# Shaping a minibinder for a Porphyromonadaceae redox-active protein

The starting design is a 64-residue minibinder that rests two helices against a redox-active protein (C_GCAxxG_C_C) from Porphyromonadaceae.

Target sequence: MVKSIDFFHAKPENWNCAQAVQKGFQQITGLTDEEIELQYRPKGGGRAEEGLCGALYAAEQIAKEKGLPSIKQEFIAKAGGCTCKCLKQELQFPCADSVNLAEELLTARLVEKLKGK

Starting design: SIFSDDEQKIVDEYIMLFIFSVEDYLEANKSRGPSKKEVLEYMAYRAKKLTGILIKEIKRKRAQ

Computed backbone of the complex, before any changes:
Amino acid sequence: MVKSIDFFHAKPENWNCAQAVQKGFQQITGLTDEEIELQYRPKGGGRAEEGLCGALYAAEQIAKEKGLPSIKQEFIAKAGGCTCKCLKQELQFPCADSVNLAEELLTARLVEKLKGK
Amino acid sequence: SIFSDDEQKIVDEYIMLFIFSVEDYLEANKSRGPSKKEVLEYMAYRAKKLTGILIKEIKRKRAQ
């Protein structure tokens, strides 16, 4: 299947990190492109609540909707932080890596749920 | 005013979506250094697309 990173900055829409994650999980959430534009365009670029990384924010929303365990603590453990400012400015952790990490962690939660544990 | 208070809120949301689109575009392309023409072409594309969606949303709300 198409990975979230393939949508990140893709033409013509120039999806941000939050939208890229939502695009990658679109078949699971059922959101339309218009809904992703309305709901997640505002959540990239440090604009999510408390400056949260947009990729992490989007993955957390999907986890909440699907009754999956939060990925936030594992994301922090692997990336070293959770805000756009910390990741980009202090840690030099690229936004593309945040998209890939969020997708990896969310996918693991989905796989675990399908196994029943 | 041609918009109700509720409709004006929707309009303001779409203006912000346009602004965020341009902000995201500039950030995504900052190291490449897009030309003025390239930025303006992207802005025109986004304005046209978001205006179409806004018109549909206003029409739907008025038909409720």

On the binder's first helix, L17 and F20 cover a patch around target R41 and P42, while E23, D24 and E27 meet positive charges. From the second helix, Y42 and Y45 reach the target loop running from P12 to N14. Every structure and effect on binding described here is predicted by computation, not measured.

## 1. D5->K + E13->R

What happens when D5->K + E13->R reverses two charges on the first helix? The pair is predicted to be helpful and becomes the current lead. Binder R13 hydrogen bonds to the backbone of target L38, where glutamate had no lasting contact. Position 5 stays off the target. The new bond may contribute, but so may the shift in overall charge.

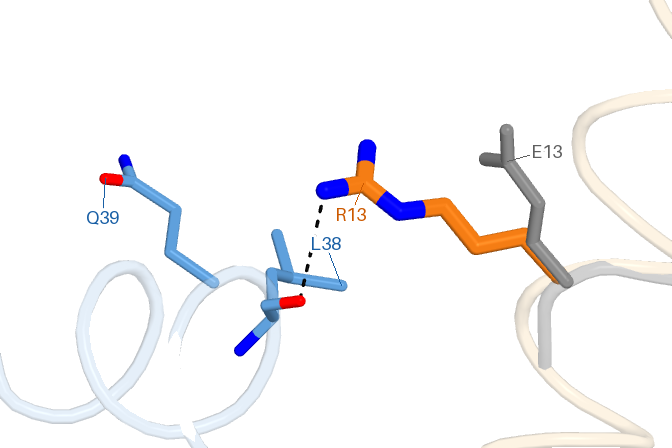
Binder E13->R beside target L38 and Q39, with the old side chain gray, the new one orange and target residues blue. Each close-up shows one of several predicted models, with close polar atoms joined by dashes; the description keeps to bonds found in a majority of the models.

## 2. Y42->L + R46->N

How does the second helix respond to Y42->L + R46->N? The prediction is very harmful, so the current lead stays. Binder Y42 had touched target N14 and hydrogen bonded to the backbone of target E13, while R46 paired with target E13 and E37. The variant cannot be placed reliably on the target, leaving its contacts unknown.

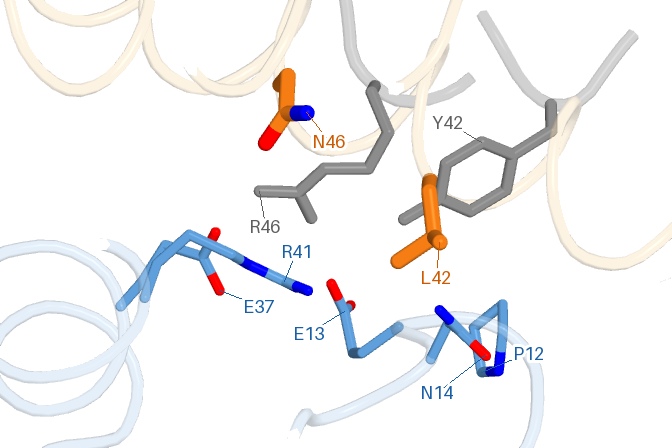
Y42->L + R46->N overlaid on the earlier pose, near target E13, N14, E37 and R41.

## 3. Y25->D + Y42->L

What if the leucine has a different partner, in Y25->D + Y42->L? This too is predicted to be very harmful. Binder D25 gains a hydrogen bond to target N14, but L42 loses hold of the loop, and binder Y45 and K49 stop packing against target E13. Leucine lacks tyrosine's reach and hydroxyl, a plausible cause in both variants, though neither tests it alone.

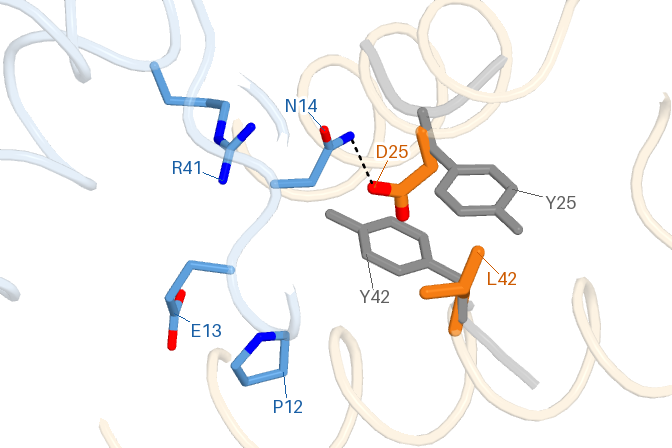
Y25->D + Y42->L beside target P12, E13, N14 and R41.

## 4. E23->K + D24->A

What follows when E23->K + D24->A replaces neighboring acids? A very harmful effect is predicted, with no dependable binding arrangement. In the current lead, both acids pair with target R47, and D24 also engages target R41, N14 and N16. Alanine cannot supply those side-chain bonds, and lysine would probably repel the arginines.

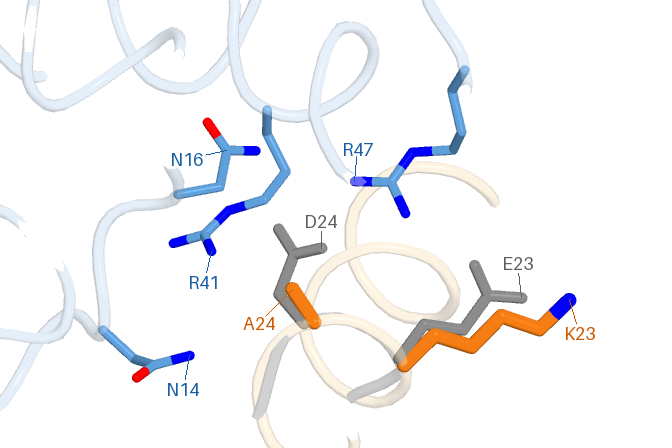
E23->K + D24->A overlaid on the earlier pose, with target N14, N16, R41 and R47.

## 5. Y25->W + I53->M

How do a larger ring and a more flexible chain fare in Y25->W + I53->M? Together they are predicted to be helpful, and both join the current lead. Binder W25 rests against target N14, which tyrosine only grazed. M53 keeps isoleucine's contact with target E34 and extends to E37. Fuller packing at either site could explain the gain.

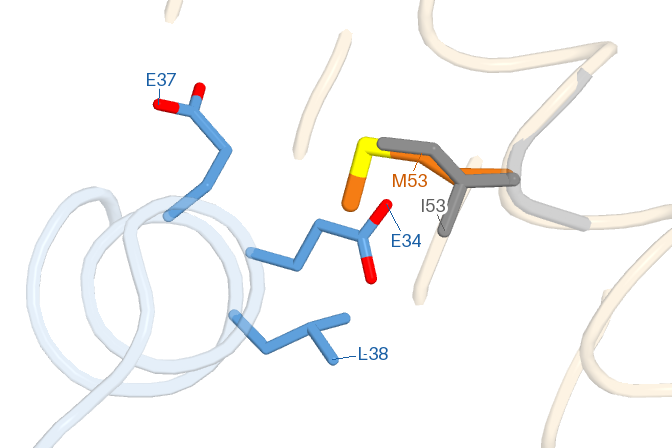
I53->M beside target E34, E37 and L38.

## 6. F20->Y + W25->F

Does the choice of ring matter in F20->Y + W25->F? The exchange is predicted to be harmless, without enough difference to displace the current lead. Binder Y20 covers target R41, P42 and R47 as phenylalanine did. F25 only brushes target N14, suggesting that tryptophan's closer contact is not essential.

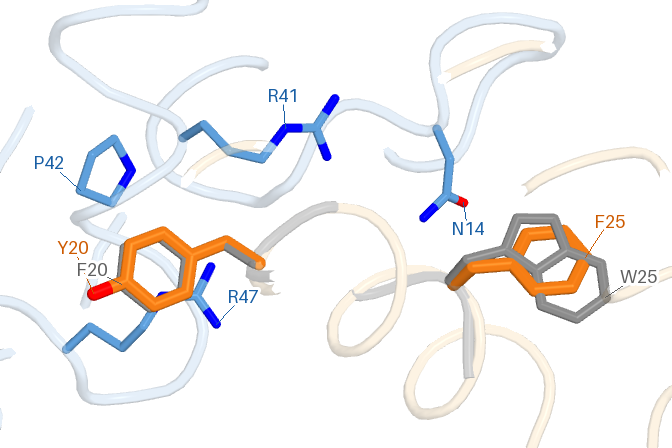
F20->Y + W25->F with target N14, R41, P42 and R47.

## 7. E23->D + E57->G

What comes of trimming two glutamates with E23->D + E57->G? It is predicted to be harmful. Binder D23 keeps its charge but loses the salt bridge to target R47, probably for lack of reach. G57 gives up a faint contact with target L38 and may loosen the helix. Binder Y42 and Y45 also lose hydrogen bonds to the loop, although Y14 and R60 gain bonds to target E34.

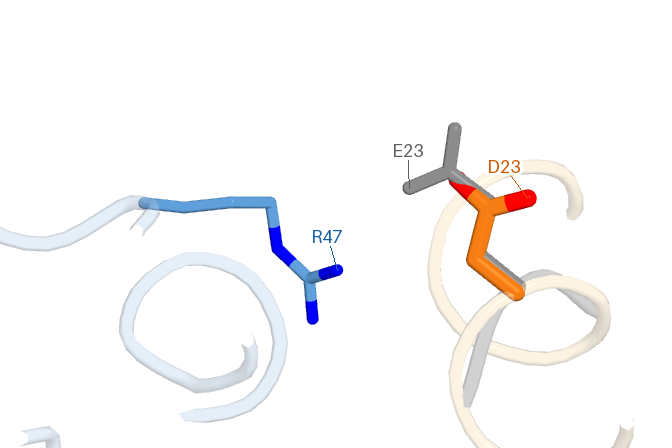
E23->D beside target R47.

## 8. E27->W + N29->D

How does E27->W + N29->D affect the end of the first helix? The predicted effect is harmful. Binder W27 lies against target G45 and K88, replacing a salt bridge to that lysine, and position 29 loses its light touch on target N14. Packing may be a poor substitute for the charge pair, though D29 could share the blame.

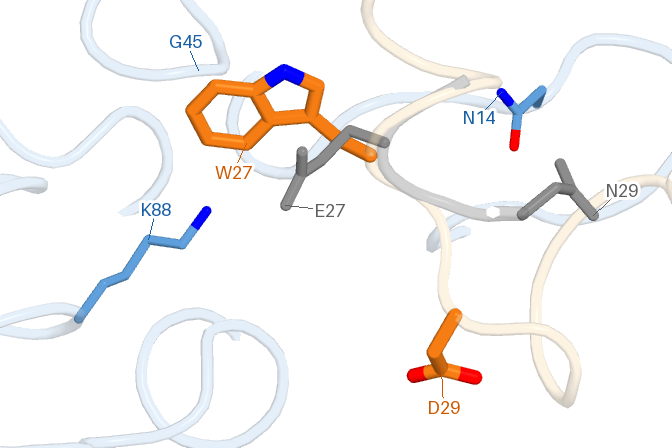
E27->W + N29->D near target N14, G45 and K88.

## 9. L17->E + Y45->I

What does L17->E + Y45->I do across the two helices? It is predicted to be very harmful. Binder E17 forms a salt bridge with target R41, but leaves P42 and sits near the like charge of target E37. I45 loses tyrosine's contacts with target P12 and E13, and binder Y42 lets go as well. Both a charge in the nonpolar patch and a released loop are plausible costs.

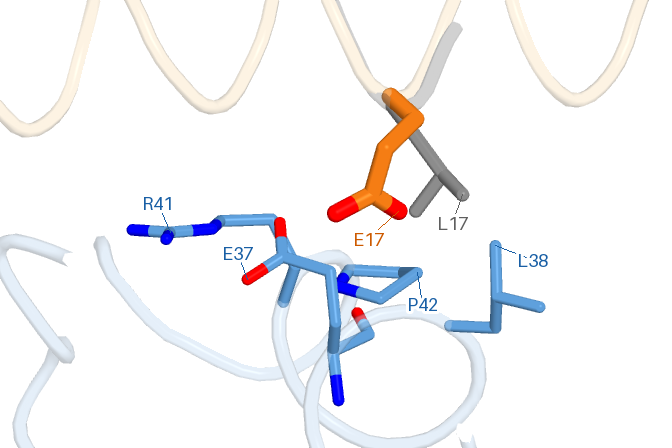
L17->E among target E37, L38, R41 and P42.

## 10. A28->M + Y42->K

Where does A28->M + Y42->K leave the design? Far behind the current lead, as the pair is predicted to be very harmful. Binder M28 touches target H9 just as alanine did, whereas K42 keeps none of tyrosine's contacts with target E13 and N14. Suspicion again falls on losing Y42, without proof.

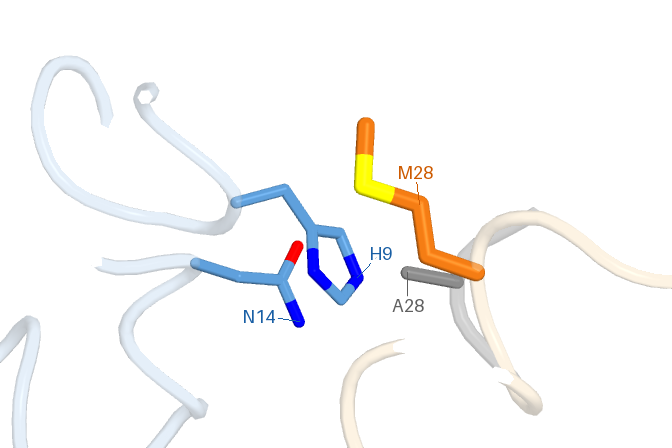
A28->M beside target H9 and N14.

## 11. R46->M + A47->M

What about adjacent methionines, R46->M + A47->M? These are predicted to be helpful and are carried into the current lead. Binder R46 had salt bridges to target E13 and E37 but sat near the positive target R41. M46 only skims all three, and position 47 remains out of contact. Binder K49 moves its salt bridge from target E13 to E37, while S21 settles against target R41. Relief from repulsion may outweigh the lost bridges, though M47 could also act within the binder.

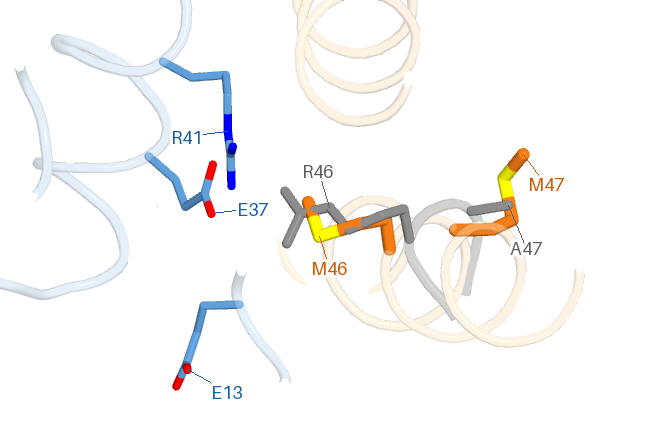
R46->M + A47->M near target E13, E37 and R41.

## 12. Y14->F + Y45->E

How does replacing two tyrosines through Y14->F + Y45->E turn out? Very harmful, by prediction. Binder F14 still lies against target L38, but E45 abandons target P12 and E13, and binder Y42 loses its backbone hydrogen bond to the loop. An acid likely suits this spot poorly, since it offers no flat surface and shares the charge of target E13.

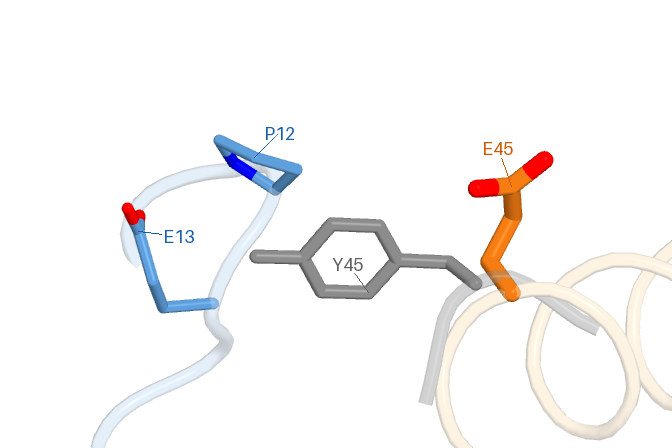
Y45->E beside target P12 and E13.

## 13. R13->E + F20->Y

What happens when R13->E + F20->Y restores a starting glutamate and adds a hydroxyl? The combination is predicted to be harmless, about level with the current lead, which stays. Binder position 13 loses its contacts with target L38, while Y20 preserves the ring's packing. The arginine's hydrogen bond therefore appears dispensable in this setting.

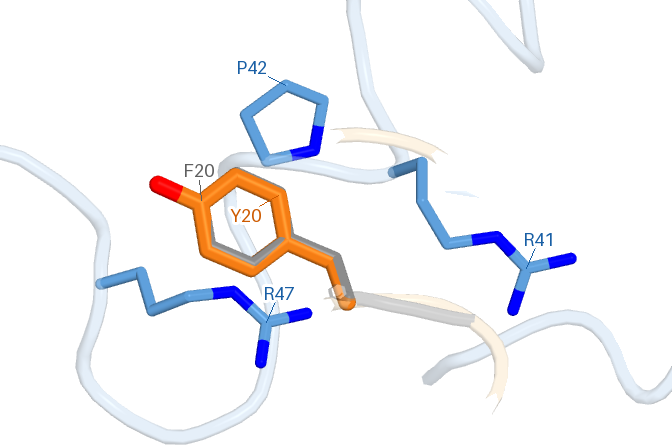
F20->Y with target R41, P42 and R47.

## 14. E23->Y + M53->N

How does the interface take E23->Y + M53->N? The changes are predicted to be very harmful, and no trustworthy placement emerges. They remove the charge that paired with target R47 and the methionine that lay across target E34 and L38. Either loss could matter.

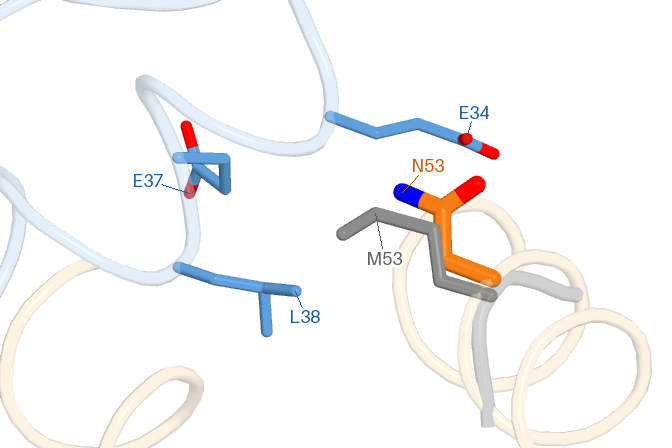
M53->N near target E34, E37 and L38.

## 15. F20->Y + V39->T

Do the added hydroxyls of F20->Y + V39->T make a difference? They are predicted to be harmless but offer no clear gain, so neither is kept. Binder Y20 again covers target R41, P42 and R47, and position 39 has no lasting target contact as either residue.

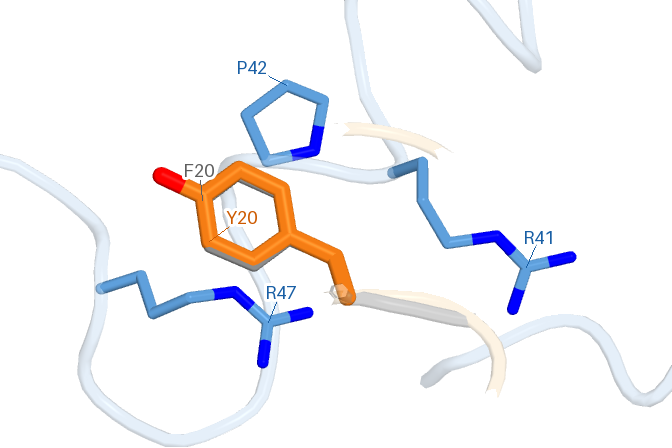
F20->Y against target R41, P42 and R47.

## 16. F20->L + M53->E

What is the effect of F20->L + M53->E? It is predicted to be harmful, and the current lead stands. Binder L20 retains target P42 and R47 but no longer reaches R41. E53 brings a negative charge beside target E34, which loses its salt bridge to binder K56. Reduced coverage and repulsion are both reasonable explanations.

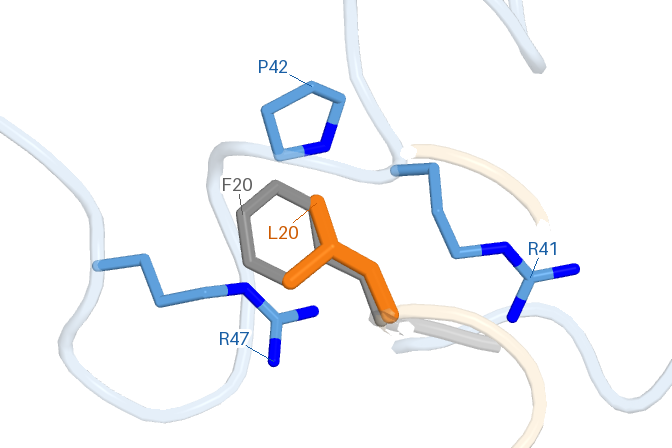
F20->L beside target R41, P42 and R47.

## What this target wants from a binder

The best design overall is variant 11, carrying D5->K + E13->R + Y25->W + R46->M + A47->M + I53->M. It is predicted to be far better than the start, with a confidently modelled interface.

Final design: SIFSKDEQKIVDRYIMLFIFSVEDWLEANKSRGPSKKEVLEYMAYMMKKLTGMLIKEIKRKRAQ

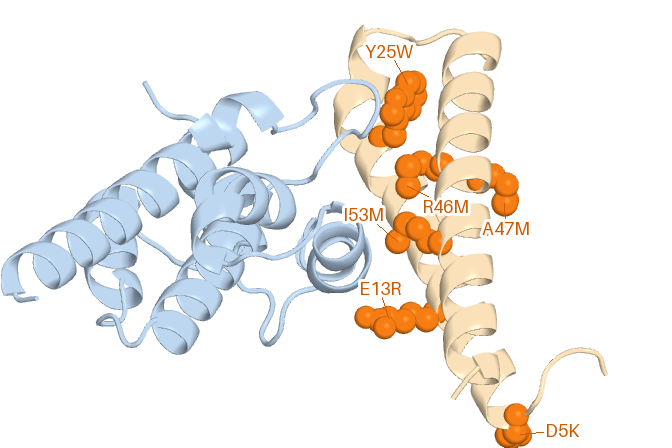
The final complex, with the target pale blue, the binder pale orange and side chains that differ from the start as orange spheres.

Because changes come in pairs, preferences at single positions are inferences. On the first helix, the predictions favor a nonpolar L17 against target L38, R41 and P42, with either phenylalanine or tyrosine at binder position 20. Beside this patch they favor acids: E23 reaching target R47, D24 linking target R41 and R47 with the nearby loop, and E27 meeting target K88.

On the second helix, they favor tyrosines at 42 and 45 to hold target P12 through N14. Every variant that replaces either is predicted to be very harmful. The best design also has an uncharged methionine at 46 near target R41 and another at 53 across target E34 and L38, while binder K49 and K56 pair with target E37 and E34. Binder positions 13 and 39 appear more forgiving, as does the choice of ring at 25.

The predictions argue against shortening or removing the interface acids, giving up the rings at 20, 42 and 45, or placing acids at binder positions 17, 45 and 53, where the target has glutamates of its own close by.